# Side-chain requirements of a minibinder for a snake 17-beta-dehydrogenase

The target is an estradiol 17-beta-dehydrogenase 2-like protein from snakes, possibly one domain of it: MAKPMDFCVFSVLVTGSNRGIGLGLVKRFLELRYPPEWVFATTLDLEGEENQELKELVCKYPNLVVLQLDVTKLESIQAALKEVQKCVGEGGLTILINNAGTWAFNDLQTENAKDMMRVYSVNVIGTLQMSQAFLPLLKKAARRSPCQGLSSSKAAIINISSNGGSIELVAYWDQNKIIGYRCAKAALNMLTKCQSLEYPANGIMSIAIHPGSVETAGNPN

The starting minibinder has 64 residues: DKYRKVEIEVVAKNVDEDFLEILVDIIMLILETRYEGKEFEIDIEAYEDENGDEDVSVRVYIKD

This is the structural model for those sequences.
Amino acid sequence: MAKPMDFCVFSVLVTGSNRGIGLGLVKRFLELRYPPEWVFATTLDLEGEENQELKELVCKYPNLVVLQLDVTKLESIQAALKEVQKCVGEGGLTILINNAGTWAFNDLQTENAKDMMRVYSVNVIGTLQMSQAFLPLLKKAARRSPCQGLSSSKAAIINISSNGGSIELVAYWDQNKIIGYRCAKAALNMLTKCQSLEYPANGIMSIAIHPGSVETAGNPN
Amino acid sequence: DKYRKVEIEVVAKNVDEDFLEILVDIIMLILETRYEGKEFEIDIEAYEDENGDEDVSVRVYIKD
């Protein structure tokens, strides 16, 4: 049985976190009994109306920092990296959650190169670029002394994926075809596998999490 | 029916025991965010694959 998180998370960054699952994760980290010293949320546009809830949270939680971030733009990633470095210093980034994603509603007849490239760019390339840029900070976090109750400090990359991209399951085929999205999430699962083979040498765990294919248990949106 | 599997694909090798606890906590945070108000059971199994590497299998069930 899971208990309230009691592990030592110094810092966490969640991409695509001005709404949806990403925002929920930010709120849950902030509400932990022992919250991270730094929680980084992101939005494509700091002035956007979709940021209402993040603005309210910033007023309540001094450890929340909101970053402008477009994971498809290297200059945006580098700017966000500089902001995170200023906050965390030698403590590093303990957890990177790659949640930013997009999709297009297309079946096999309507799918097209433009939409596939756009969806792939956000979901796969963006995840790769974020992982590459933040790797030095993840390594720093992985070297930290453990907090009480843990044997060693580790860092993690967590990629939010979908079982609609699972070749074995192909979840929700009859309800949503979403061809390009499925292809992108399959590629993301392979990227995560590659990370999981290489990064443990640096003390960095890599996982892909499919948040839900159980539609009759609740509202998956 | 009453029992449903929420599929979690964990792509992790050589998972340290302390990180396994962290992994469980993170999975619970994500699930609780997605399925607010539901109870979950998480089965975690560590096993050795054909190459001698320790892999982790995570299965999650929603309780009704």

The site spans a target helix bearing I21, G24, L25, R28 and F29, strands bearing I95, I158 and M205 through H210, and the loop from P211 to V214. The binder meets it chiefly with its first helix and second strand. All structures and outcomes described here are computed, and none has been tested experimentally. Each design is compared with the parent sequence, the best one at that point.

## The helix and the flanking loops

L29→F + Y35→W is predicted to destabilize the complex. In the parent, the binder's L29 lies against target M5, L25, R28 and F29, while Y35 hydrogen-bonds to the target's P211 backbone. The larger rings may crowd these surfaces, but no reliable pose emerges to show it.

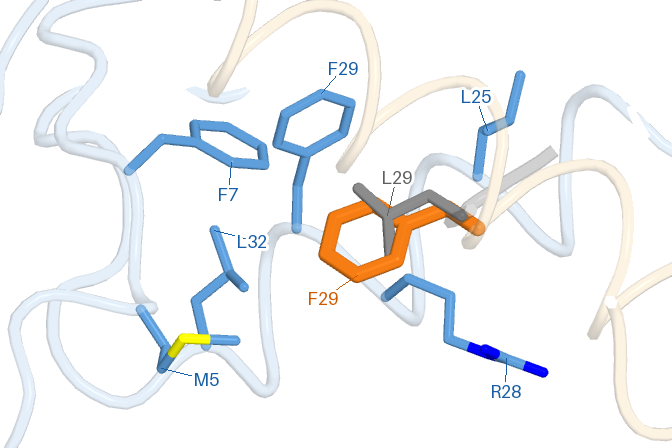
L29→F beside target M5, L25, R28 and F29, with the old side chain gray, the new one orange and target residues blue. Only one of the repeated predictions is pictured each time, with dashes for its possible hydrogen bonds; the text counts only contacts that most of the models share.

The predicted binding of T33→I + Y35→W is about equivalent to the parent's. Isoleucine adds target L25 and R28 to threonine's contacts with I21 and G24. Tryptophan keeps the hydrogen bond and reaches target S213 and V214. Its tolerance here points toward L29→F as the earlier difficulty, although neither was tried alone.

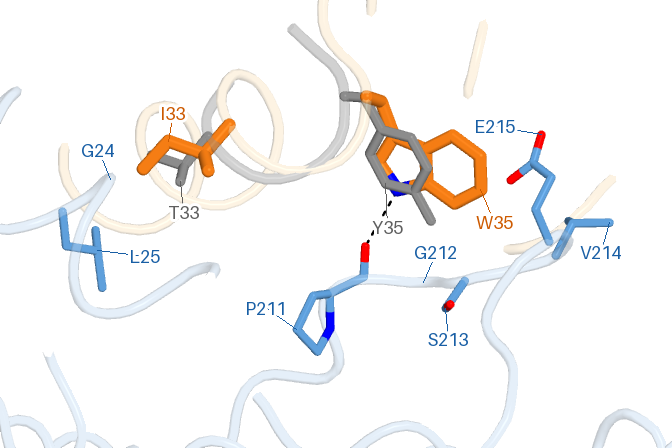
T33→I + Y35→W with target G24, L25 and P211 through E215.

E7→R leaves the modelled hold on the target neither tighter nor looser. Both side chains only graze target L169 and H210, which may explain why reversing the charge matters so little.

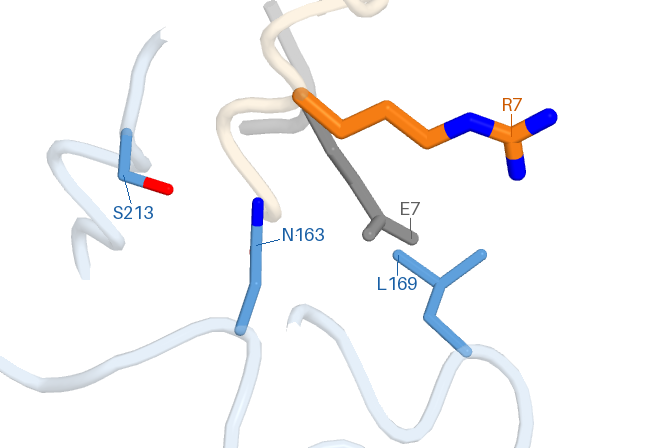
E7→R near target N163, L169 and S213.

R4→K likewise leaves predicted affinity much as it is. The charge is preserved, and either residue merely brushes the target around T216. The starting sequence remains the parent.

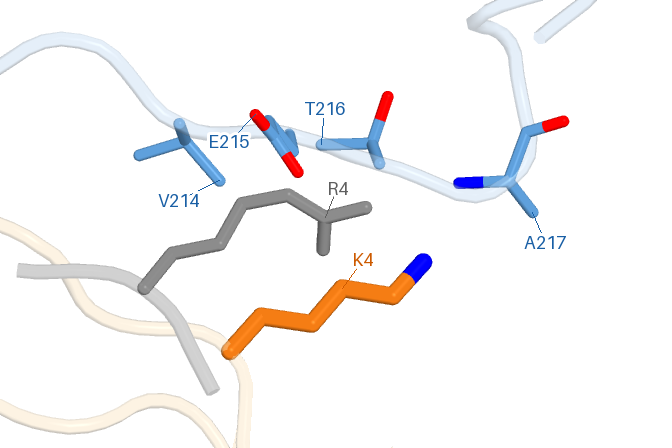
R4→K near target V214 through A217.

With E7→D + D25→N, the modelled association improves, and this design becomes the parent. The shorter D7 lightly contacts target G212 and S213, while N25 rests on target F7 as aspartate did, without placing a charge against the ring. The binder's E9 and V11 gain backbone hydrogen bonds to target H210 and A208, as in paired strands. The substitutions' separate contributions are unknown.

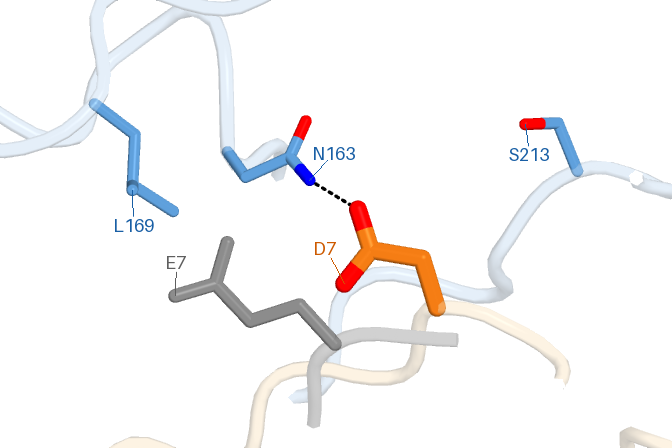
E7→D near target N163, L169 and S213.

## The nonpolar face and its borders

E21→R + I26→K is predicted to destabilize the complex greatly, and yields no dependable pose. The binder's E21 lies against target L150, whereas I26 sits among target F7, I95 and I158. Burying lysine's charge in that hydrophobic cluster is the likelier cause, though arginine may contribute.

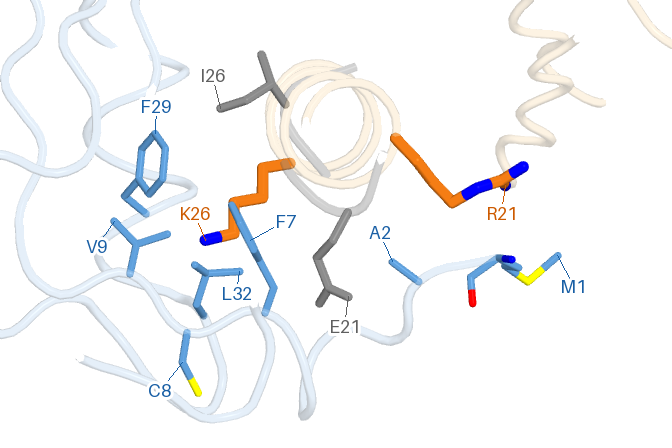
E21→R + I26→K laid onto the earlier pose, with target F7, V9, F29 and L32.

L29→E is predicted to bind worse than the parent. Glutamate forms a salt bridge with target R28 but gives up leucine's contacts with target F7 and F29. The pose shifts, and the binder's K13 and N14 lose their contacts with target K193 and S196. An ion pair apparently cannot replace nonpolar packing here.

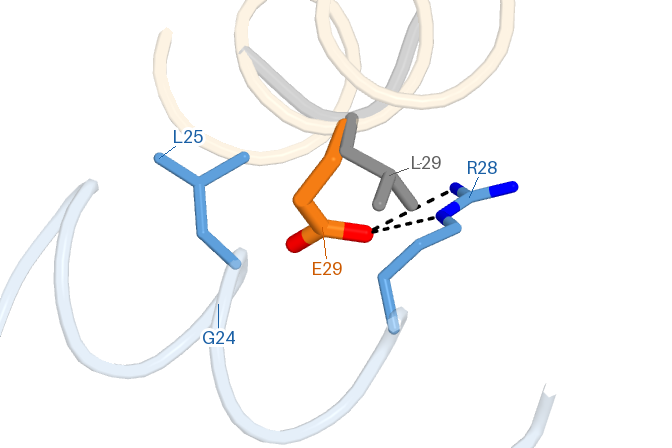
L29→E with target G24, L25 and R28, the old binder laid onto the new pose.

E32→K + Y35→A makes the computed hold far looser, leaving the binder's placement uncertain. Lysine brings a positive charge to a position that contacts target R28, and alanine removes a ring that only skims the target's P211 loop. Repulsion is plausible, but the two effects are not separated.

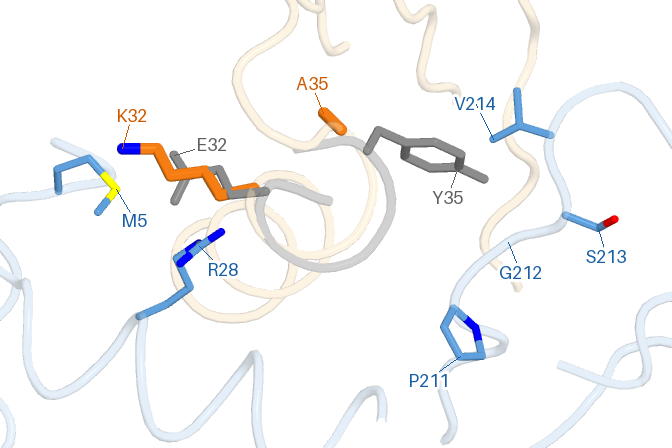
E32→K + Y35→A with target R28 and P211 through V214.

I8→K sharply weakens predicted affinity, again without a trustworthy pose. The binder's I8 packs against target P211, whose nonpolar ring presumably suits a branched hydrocarbon better than a long, charged side chain.

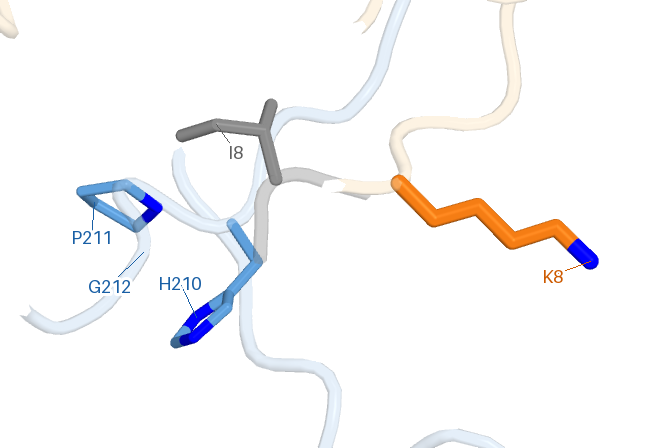
I8→K laid onto the earlier pose, with target H210, P211 and G212.

With Y35→H, the modelled association seems to hold. Tyrosine's light contact with target P211, G212 and S213 shrinks to P211 alone, suggesting that this position contributes little in the current parent.

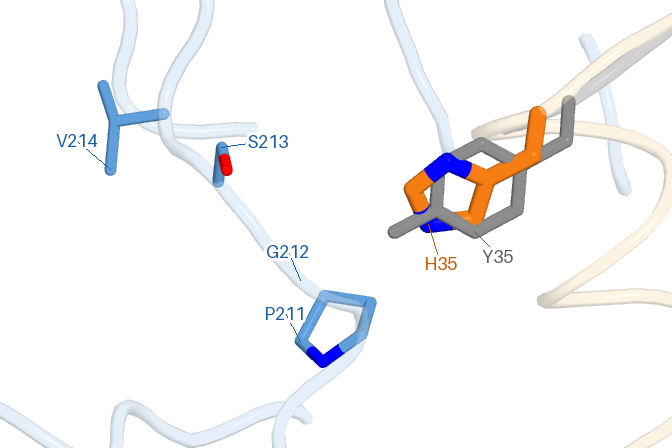
Y35→H beside target P211 through V214.

I26→W + I30→L is expected to destabilize the complex severely, and no credible pose is found. Tryptophan may overfill the space among target F7, I95 and I158, while leucine changes the branching presented to target I209 and P211. Hydrophobicity alone seems insufficient at this pair of positions.

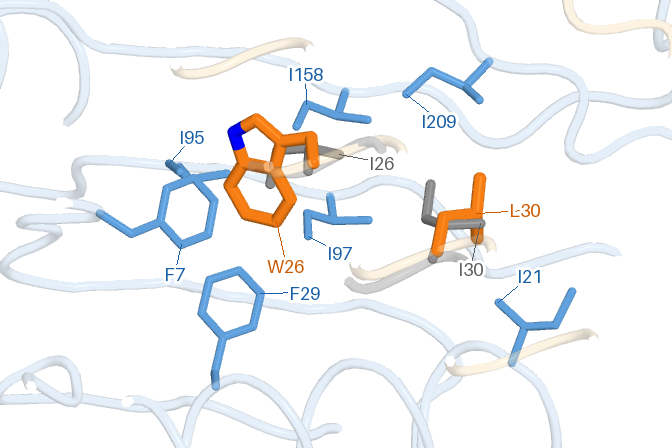
I26→W + I30→L with target F7, I95, I158 and I209.

The computed binding of N25→W + T33→Y is worse than the parent's. Tryptophan spreads from target F7 onto R28, F29 and L32, while tyrosine trades target G24 for G20. The binder's backbone hydrogen bonds to target H210 and A208 disappear, so the added bulk may pull the strand out of position. None of the substitutions since E7→D + D25→N is retained.

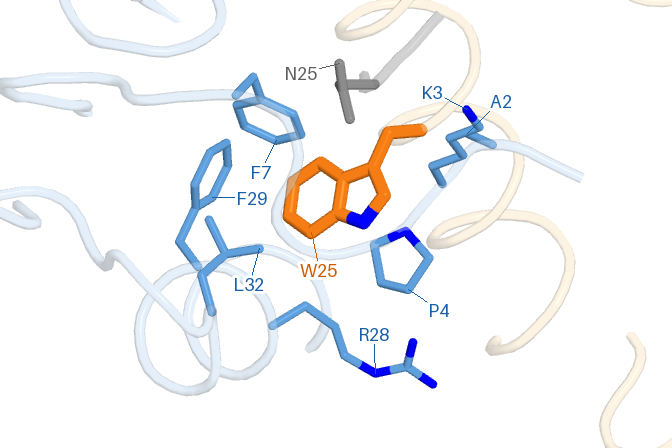
N25→W with target F7, R28, F29 and L32.

## The strand and the helix beside it

V11→L tightens the predicted hold and is carried forward. Leucine preserves the backbone hydrogen bond to target A208 and packs against both A208 and N189, probably because it reaches farther than valine. The binder's D7 also gains a backbone hydrogen bond to target G212.

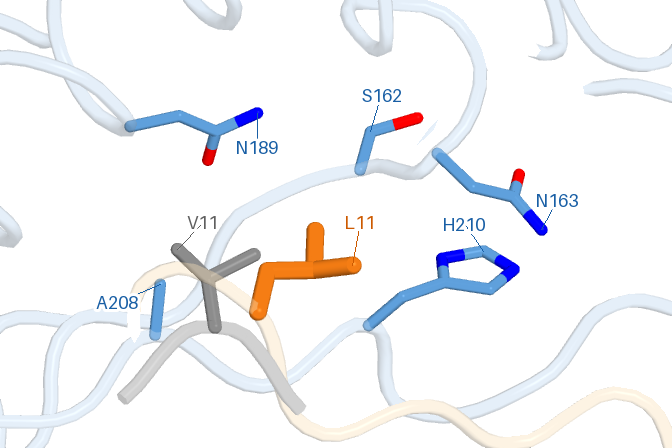
V11→L with target N163, N189, A208 and H210.

D16→P + M28→H leaves predicted affinity essentially unchanged and is not kept. Neither residue at binder position 16 makes lasting contact with the target. Histidine, unlike methionine in this parent, packs against target A2 and P4 and hydrogen-bonds to the A2 backbone, but contacts at a chain end may be worth little.

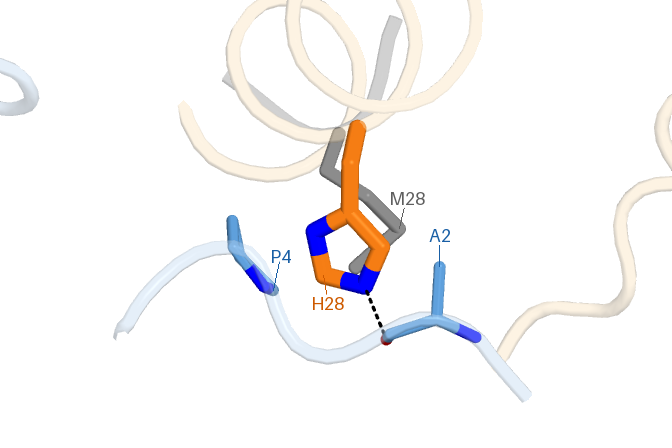
M28→H beside target A2 and P4.

With I8→V + R34→V, the computed association stays about level, and the parent stands. V8 maintains the contact with target P211. V34 packs against target I21 and P211 but cannot make arginine's hydrogen bonds to the P211 and G212 backbone, so gains and losses may cancel.

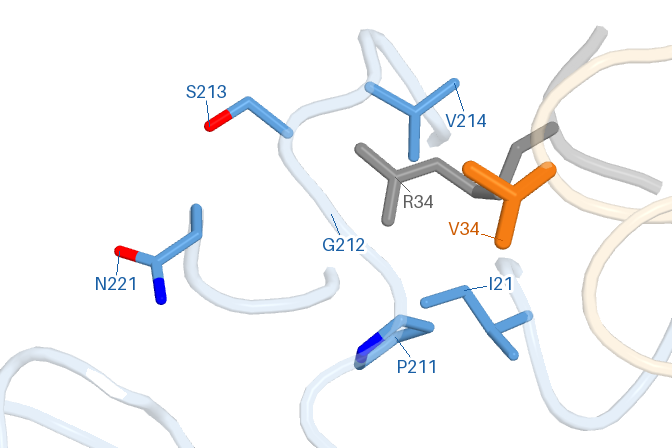
R34→V with target I21 and P211 through V214.

L23→F + T33→V is predicted to stabilize the complex, and supplies the next parent. Phenylalanine packs against target M205 and I207, which leucine hardly reaches in the preceding parent. Valine replaces threonine's hydroxyl with a methyl group and adds target L25 and R28 to its contacts. The binder's D7 also hydrogen-bonds to target S213, while losing its bond to G212. Both substitutions plausibly improve nonpolar fit, but neither is isolated.

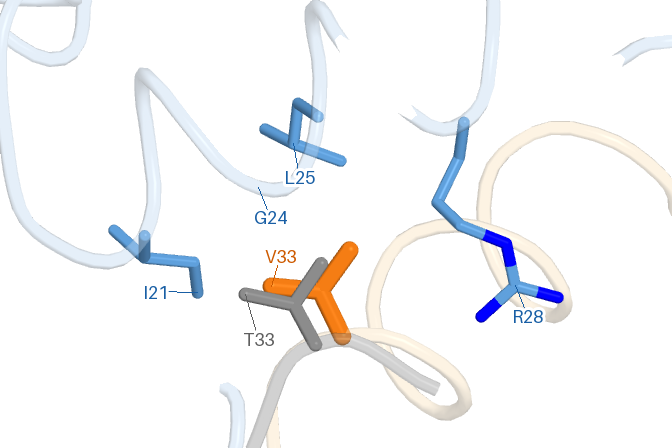
T33→V with target I21, G24, L25 and R28.

I8→V, now alone, is predicted to bind better than the parent and is kept. The smaller side chain stays on target P211 but leaves I209. Elsewhere, the binder's L29 gains target L32 and its I30 loses target P211. These contacts do not clearly explain the improvement. The earlier neutral result may reflect R34→V or the different parent.

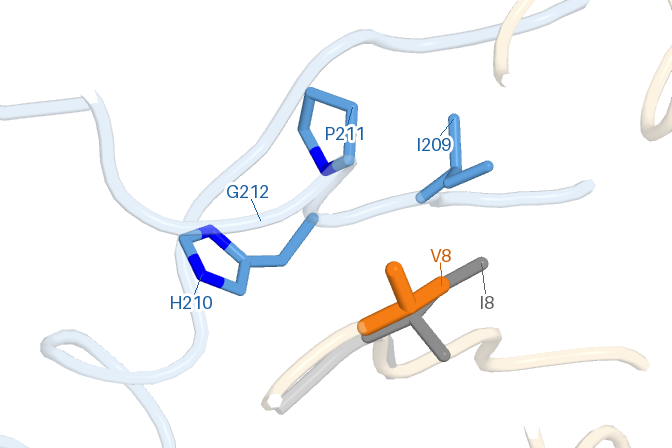
I8→V with target I209 through G212.

## What the target asks of a binder

The best design carries E7→D + I8→V + V11→L + L23→F + D25→N + T33→V. It is predicted to bind far better than the starting sequence, with a confidently modelled interface.

Its sequence is: DKYRKVDVEVLAKNVDEDFLEIFVNIIMLILEVRYEGKEFEIDIEAYEDENGDEDVSVRVYIKD

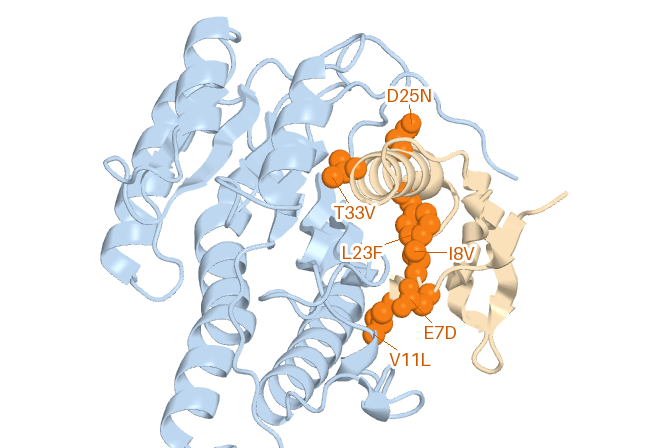
The final complex, with the target pale blue, the binder pale orange and side chains that differ from the start as orange spheres.

The predictions favor a binder that pairs its strand with the target's and lays a nonpolar helix face alongside. Binder positions 9 and 11 supply backbone hydrogen bonds to target H210 and A208. Leucine is preferred to valine at 11, and a small branched hydrophobe suits position 8, against target P211.

On the helix, the favored arrangement keeps I26 among target F7, I95 and I158, L29 against target F7 and F29, and I30 against target L25 and I209. It also places an aromatic residue at 23, against target M205 and I207, and a compact nonpolar one at 33, against target I21 and G24, although these two were only assessed together. At the margins, the best design has D7 bonding to target H210 and S213, neutral N25 on target F7, and E32 paired with target R28. Positions 4, 16 and 28 appear tolerant of the changes tried, and 35 accepts other rings.

The predictions argue most directly against lysine at 8 and glutamate at 29. Paired substitutions also caution against lysine at 26 or 32 and large rings at 25, 26, 29 or 33. Additional contacts appear to be of little use when they cost the strand pairing or the fit of the nonpolar face.